# Nanobody mutations against archaeal ribosomal protein eL18

The target is the large ribosomal subunit protein eL18 from Archaea.

Target sequence: MAPKRIDRKSNAHLQSLVGSLKQAARENEAPVWKAVAGRLESPAQTWPSINISRLERHAEAKATVVVPGKLLGAGAISKPLTVGAFSFSAAAREKVEAAGGSCLSLPEMLEAHPKGAGVRLMG

Starting nanobody, numbered sequentially along the chain: QVQLQESGGGLVQAGGSLRLSCAASGHTGSIYYMGWFRQAPGKEREFVGAINLFISKASYADSVKDRFTISRDNAKNTVYLEMNNLKPEDTAVYYCAATLGYVRNPKDPSNYDYWGQGTQVTVSS

Folding the sequences together gives this model.
Amino acid sequence: MAPKRIDRKSNAHLQSLVGSLKQAARENEAPVWKAVAGRLESPAQTWPSINISRLERHAEAKATVVVPGKLLGAGAISKPLTVGAFSFSAAAREKVEAAGGSCLSLPEMLEAHPKGAGVRLMG
Amino acid sequence: QVQLQESGGGLVQAGGSLRLSCAASGHTGSIYYMGWFRQAPGKEREFVGAINLFISKASYADSVKDRFTISRDNAKNTVYLEMNNLKPEDTAVYYCAATLGYVRNPKDPSNYDYWGQGTQVTVSS
């Protein structure tokens, strides 16, 4: 891999998201949002990439799960889950929704669960 | 720092419509909520609505939620308040406001870091 040039302007949106997650963690006493923010501070190449097969194996039906990285579409899922992630492949989104679940961005997940109660971190 | 400029206020007959604009400039990338507030003479500033800019989701005060809509134009860093079926009770100075980062309660004006100068809306009967 060739080193990428550091461009502070191209990182501004991510830095704002990280700052808001940390602020929400403090204001809501919600450690899960601090943990998500911490993972997003590392280089994006190190963020978890989780396939939906891992959700099927480890999450119970109707669980709420947050991935501080990417959700990919390999495998099958038969359970309705609420999944938050930084990004979703088109296949991952389609499969989660077809099983009766929801795909939320990290800000959407924060708005729905500001205190982080019942939110499981995977990855 | 962020600068906010409202426009679009004026005089309108009851039952009419008006669209307010709020243009944001400066370091706008950290704005989490943009809110609309209003203040009638002799009254405290009242929440009208706010939009979460990360998810483009708006919320409204109960008194306006079926008549007012907040929308945005990302290309122009502009948020709109579309007001329909206006009533004399809607007469006020309307203020645009912005939060730097996440806040727990976007209905609370004390949580907003930047404010515009306001635009007058007058609804005649």

All structures and binding outcomes here are computed predictions, and none has been checked by experiment.

## Step 1: G101->N

G101->N in CDR3 is predicted to diminish binding sharply. The glycine only grazes target S20 and Q23, and with asparagine the nanobody has no reliable placement. A polar amide may be costly to bury against this helix without suitable hydrogen-bond partners. The starting design remains the parent sequence.

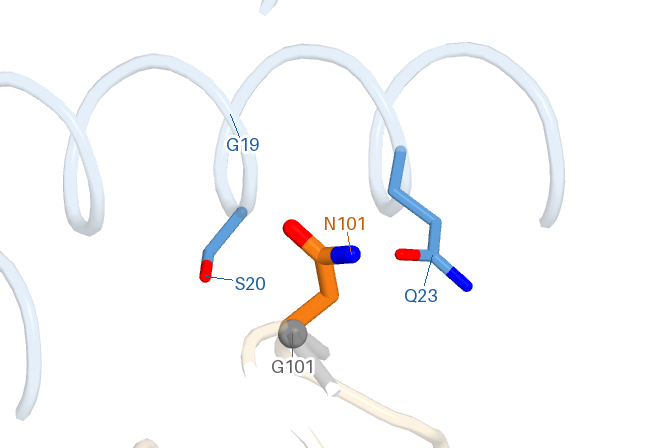
G101->N beside target G19, S20 and Q23, with the old side chain in gray, the new one in orange and target residues in blue. These views use one predicted model apiece and draw its polar contacts as dashes; the text counts only contacts that most of the models share.

## Step 2: F54->H/R104->H

F54->H/R104->H comes out far behind in the prediction and is dropped. In the parent sequence, F54 of CDR2 rests against target H13, S16, L17 and P107, while R104 of CDR3 hydrogen-bonds to target E27 and N28. The mutant yields no trustworthy complex. Histidine is more polar than phenylalanine and shorter than arginine, so either mutation could be responsible.

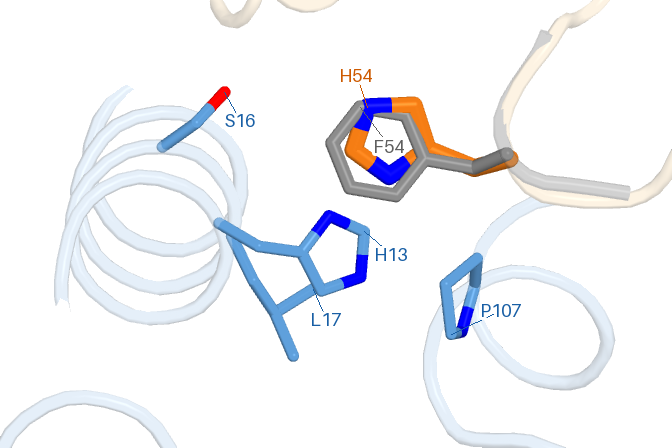
F54->H overlaid on the earlier pose, with target H13, S16, L17 and P107.

## Step 3: I55->N/K57->R

With I55->N/K57->R in CDR2, the nanobody is much less likely to bind, by the model. Binder I55 lies against target P107, E108 and E111, whereas K57 has no lasting contact. The mutant's placement is uncertain. Losing the nonpolar isoleucine is the more plausible cause, though the pair is tested together. Neither mutation is kept.

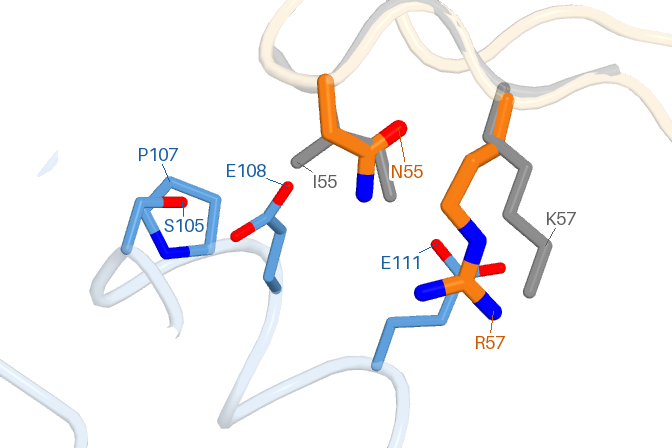
I55->N/K57->R overlaid on the earlier pose, with target S105, P107, E108 and E111.

## Step 4: S30->N/G101->Y

S30->N/G101->Y is predicted to boost binding and becomes the parent sequence. In CDR1, N30 forms a backbone hydrogen bond to target S16, which the serine only brushes. Y101 lies against target S16 and G19, perhaps covering helix surface that glycine leaves open.

Nearby, a backbone hydrogen bond to target S16 passes from binder G29 to L100, and binder R104 loses its bond to target N28. The gain cannot be assigned to either mutation alone.

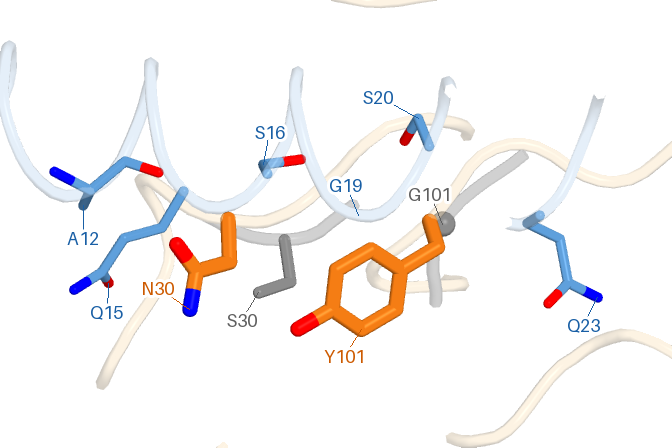
S30->N/G101->Y with target A12, S16, G19 and S20.

## Step 5: N30->S/Y102->W

N30->S/Y102->W comes out ahead in the prediction, and both mutations carry forward. The restored S30 retains the backbone bond to target S16 and also contacts A12. In CDR3, W102 gives up the tyrosine's hydrogen bond to target N28 but keeps its packing against S20, A24 and L110, spreads onto Q23 and E27, and adds a backbone bond to Q23.

Binder R104 regains its bond to target N28 while losing the one from its own backbone to E27. The broader indole ring may fill the space between the target helices better, although S30 could contribute.

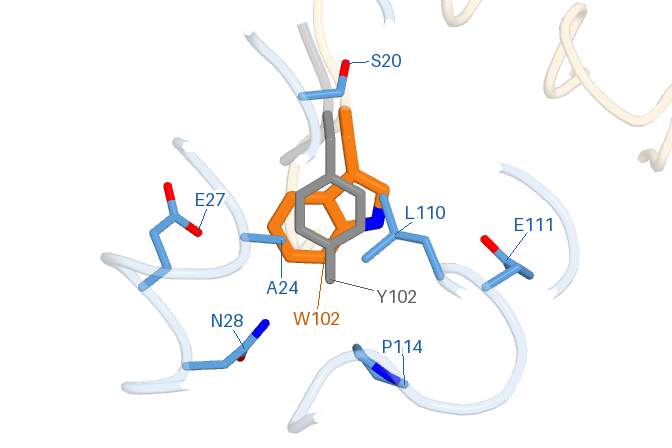
Y102->W with target S20, A24, E27, N28 and L110.

## Step 6: G29->K/Y32->R/Y33->F

The CDR1 mutations G29->K/Y32->R/Y33->F put the design far behind in the prediction and are discarded. In the parent sequence, Y32 leans on target S20, G29 skims target A12 and H13, and Y33 just reaches target E111. No dependable complex emerges for the mutant. Long, positively charged side chains may fit poorly here, or the Y32 ring may be missed.

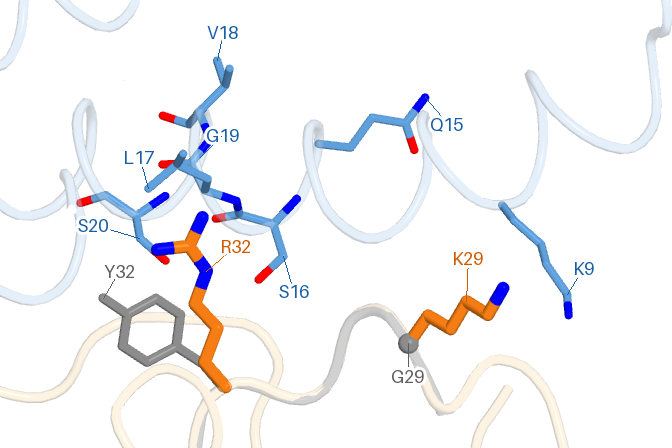
G29->K/Y32->R overlaid on the earlier pose, with target K9, S16, L17 and S20.

## Step 7: T99->R

T99->R in CDR3 makes the nanobody more likely to bind, by the model, and joins the parent sequence. The threonine has no persistent target contact, and the arginine only brushes target Q23. Meanwhile, binder W102 loses its backbone bond to that glutamine. These contacts do not explain the gain.

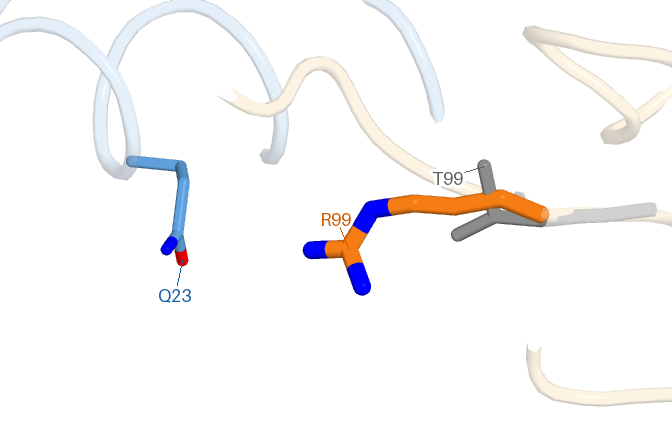
T99->R beside target Q23.

## Step 8: T28->P/G29->A/Y101->V

The prediction puts T28->P/G29->A/Y101->V ahead, making it the new parent sequence. In CDR1, P28 comes within light reach of target A12, and A29 grazes only A12, where the glycine also grazes K9 and H13. In CDR3, V101 sits against target G19 and S20 in place of the tyrosine's S16 and G19.

A compact nonpolar side chain thus seems sufficient at binder position 101. Proline and alanine may also stiffen CDR1, but the contributions are not separated.

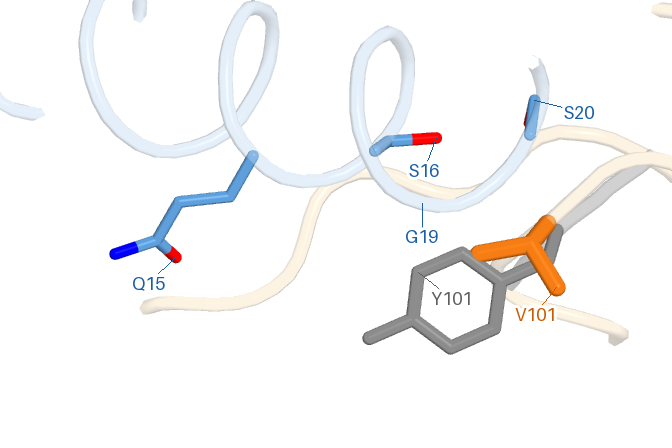
Y101->V with target Q15, S16, G19 and S20.

## Step 9: V103->Y/R104->K

V103->Y/R104->K in CDR3 is predicted to diminish binding and is not kept. Binder R104 now holds target E27 through backbone hydrogen bonds, packing and a salt bridge, and it also bonds to N28. Lysine preserves only the salt bridge. Y103 offers little in return, adding a glancing contact with target Q23 to the valine's faint one with E27. Either mutation could be disturbing this end of the loop.

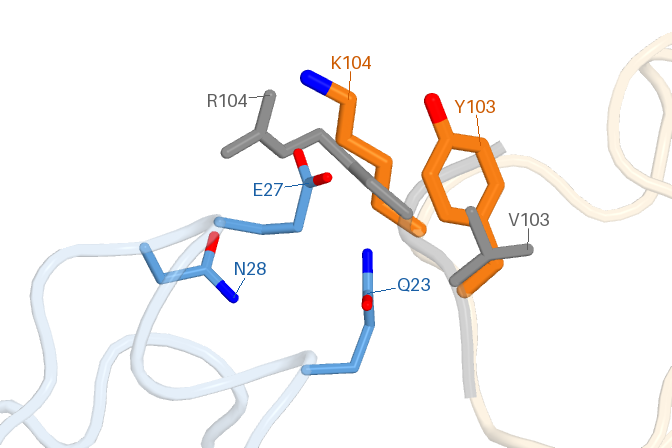
V103->Y/R104->K with target Q23, E27 and N28.

## Step 10: V103->P

On its own, V103->P comes out far behind in the prediction, so valine stays. Although V103 scarcely meets target E27, the effects extend well beyond losing that contact. Binder R104 loses its backbone-mediated bonds with E27, and V101 lifts off target S20, while W102 picks up target P114. Proline restricts the backbone and probably bends CDR3 away from the shape its neighbors need.

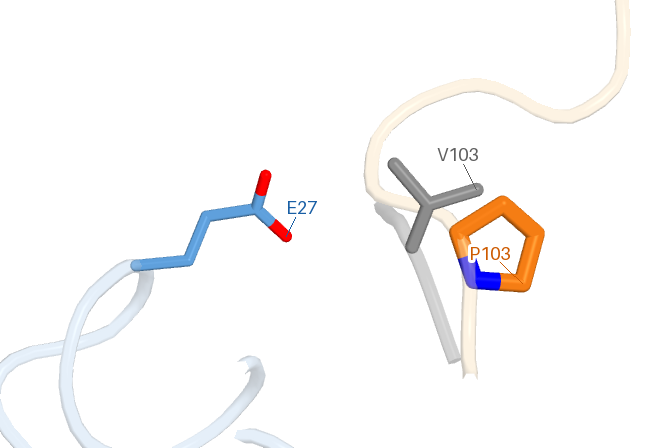
V103->P beside target E27.

## Step 11: S56->D/R104->K

S56->D/R104->K runs about level in the prediction, and the parent sequence stands. Position 56 in CDR2 makes no steady target contact with either side chain. This time K104 keeps the backbone bonds and packing with target E27, but lacks the salt bridge and the bond to N28. Set beside step 9, this suggests that the backbone contacts matter more than the charge pair, and it casts suspicion on Y103.

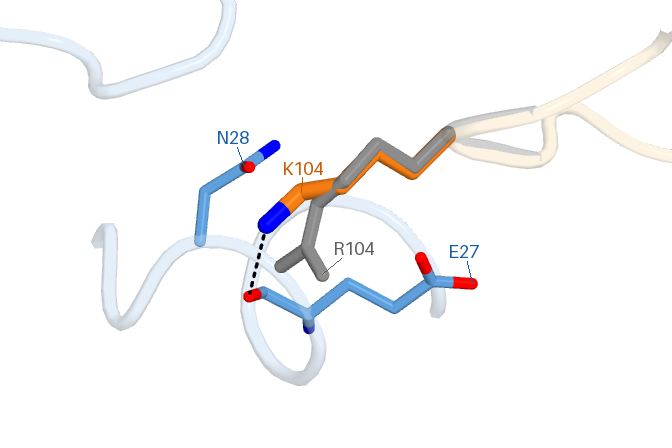
R104->K with target E27 and N28.

## Step 12: F54->M/V103->F

By the model, F54->M/V103->F is less likely to bind, and it is set aside. M54 still reaches target H13, L17 and P107 but no longer S16. F103 settles against target E27, while binder R104 loses its own backbone bond to that residue. The cost could come from giving up the flat ring in CDR2, from crowding CDR3, or from both.

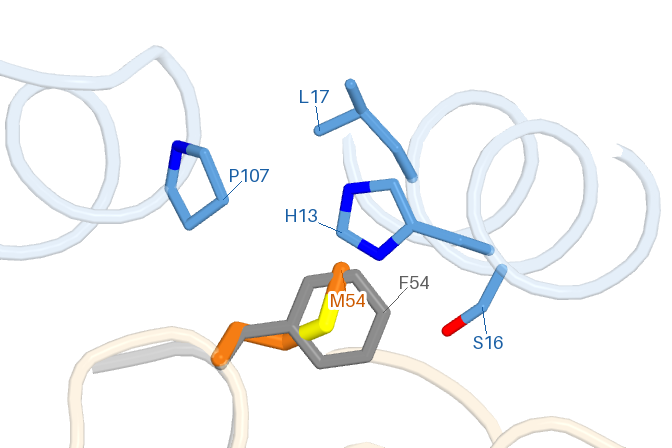
F54->M with target H13, S16, L17 and P107.

## Step 13: H27->Y/F54->W/R104->I

H27->Y/F54->W/R104->I falls behind in the prediction and is not carried forward. Binder position 27 in CDR1 stays clear of the target, and W54 meets the same target residues as the phenylalanine. I104 keeps its own backbone bond and packing with target E27 but loses the arginine's other polar interactions with E27 and N28. That loss is a plausible cause, though tryptophan may also fit less comfortably.

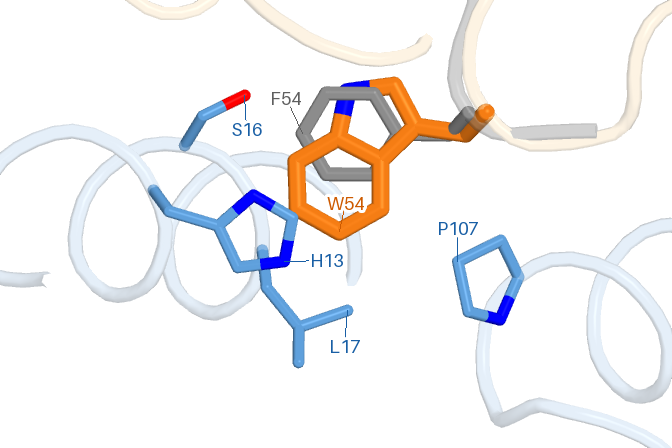
F54->W with target H13, S16, L17 and P107.

## Step 14: I55->R/R104->W

I55->R/R104->W is predicted to diminish binding greatly, leaving the parent sequence unchanged. The mutations replace both the isoleucine lying on target P107, E108 and E111 and the arginine bonded to target E27 and N28, and no credible bound arrangement remains. Nearby glutamates do not guarantee a good site for arginine, since their carbon stems may serve as a packing surface. The bulky W104 could equally be at fault.

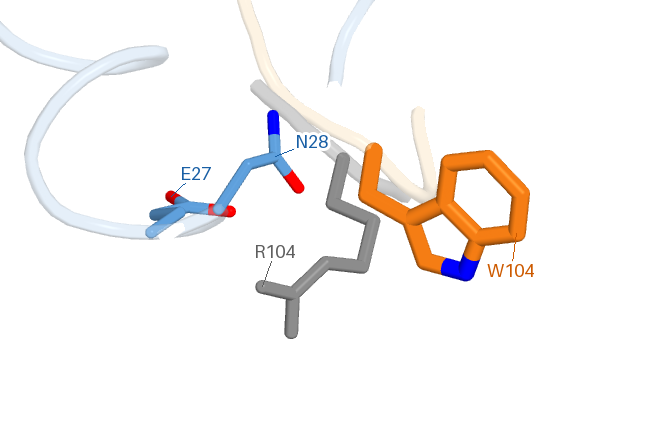
R104->W overlaid on the earlier pose, with target E27 and N28.

## Step 15: S30->T/Y32->L

S30->T/Y32->L in CDR1 is far less likely to bind, by the model, and is dropped. T30 contacts target A12 just as serine does, but L32 only skims target S16 and S20, where the tyrosine rests firmly on S20. A new contact between binder W102 and target P114 does not compensate. Loss of the Y32 ring is the likelier cause, though it is not isolated.

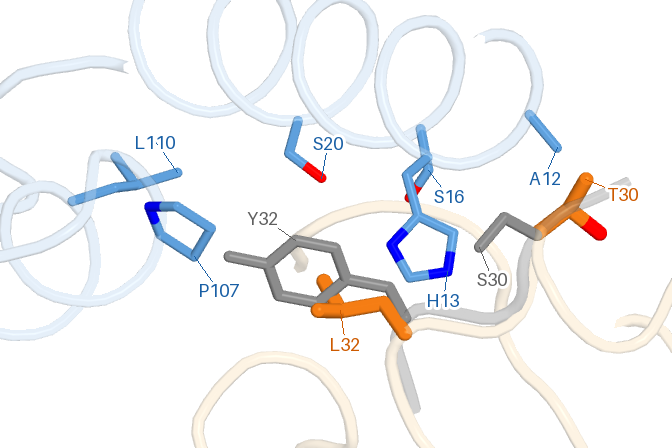
S30->T/Y32->L with target A12, H13, S16 and S20.

## Step 16: R104->N

R104->N leaves predicted binding about the same, and the parent sequence retains arginine. N104 keeps a backbone bond and packing with target E27, and it hydrogen-bonds to both E27 and N28. Binder W102 also gains target P114. The salt bridge therefore appears dispensable when a neutral polar side chain can bond to this end of the helix.

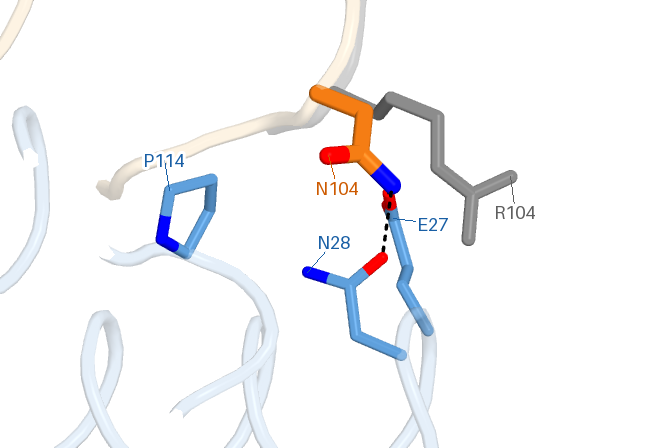
R104->N with target E27, N28 and P114.

## Step 17: Y32->R/L100->T

Y32->R/L100->T lands far behind in the prediction and is discarded. In the parent sequence, Y32 contacts target S20, and the backbone of L100 in CDR3 bonds to target S16. The mutant cannot be placed with confidence. Threonine could in principle keep a backbone bond, so suspicion falls on replacing Y32, as in steps 6 and 15.

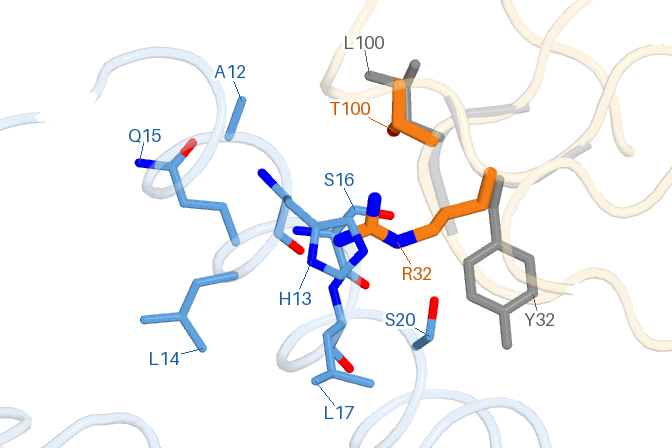
Y32->R/L100->T overlaid on the earlier pose, with target H13, S16, L17 and S20.

## Step 18: F54->M/W102->Y

F54->M/W102->Y is predicted to diminish binding, so the parent sequence holds. M54 keeps only target P107, losing H13, S16 and L17. Y102 recovers a hydrogen bond to target N28 but no longer covers E27, and binder S30 slips off target A12. The added bond seemingly fails to offset the reduced packing.

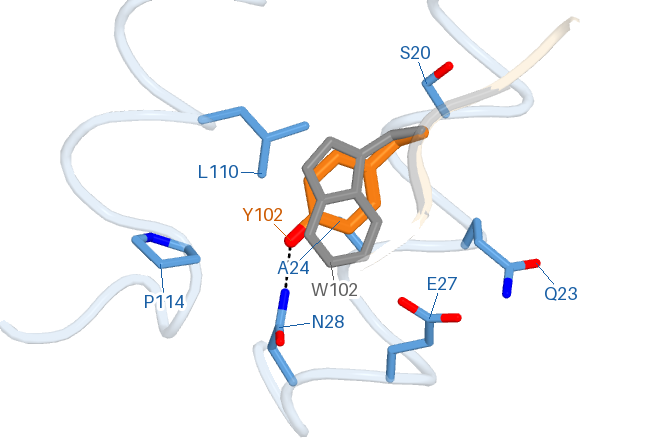
W102->Y with target S20, Q23, A24, E27, N28 and L110.

## The resulting design: T28->P/G29->A/T99->R/G101->V/Y102->W

The best design is the parent sequence from step 8. It comes out far ahead of the start in the prediction, with a confidently modelled interface.

Final sequence: QVQLQESGGGLVQAGGSLRLSCAASGHPASIYYMGWFRQAPGKEREFVGAINLFISKASYADSVKDRFTISRDNAKNTVYLEMNNLKPEDTAVYYCAARLVWVRNPKDPSNYDYWGQGTQVTVSS

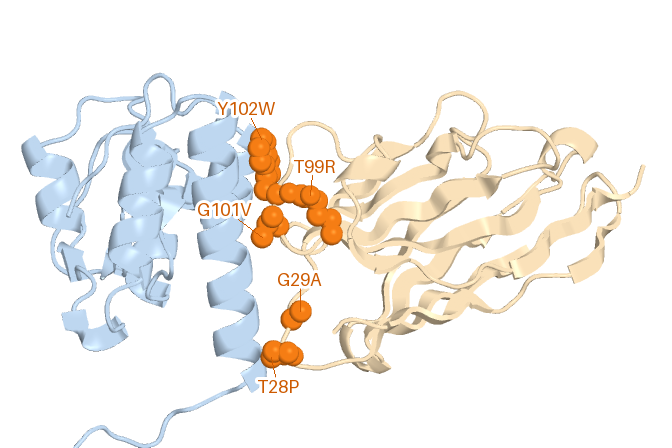
The whole final complex, with the target in pale blue, the nanobody in pale orange and side chains that differ from the start as orange spheres.

## What this target wants from a binder

The predictions favor aromatic and nonpolar side chains laid across the target's helices. In CDR2, that means F54 against target H13, S16, L17 and P107, and I55 against target P107, E108 and E111. CDR1 supplies the Y32 ring on target S20 and a small S30 beside target A12. In CDR3, the favored designs place a compact V101 over target G19 and S20, and a broad W102 across target S20, Q23, A24, E27 and L110.

Backbone hydrogen bonds from binder L100, W102 and R104 fasten CDR3 to target S16, S20 and E27, respectively. Position 104 appears to suit a polar hydrogen-bond donor, with arginine and asparagine faring alike. Binder R99 is also favored, for reasons its contacts leave open.

The predictions argue most directly against asparagine at binder position 101 and proline at 103. Evidence from combined mutations also discourages replacing Y32, F54 or I55, putting an aromatic ring at 103, or putting histidine, isoleucine or tryptophan at 104.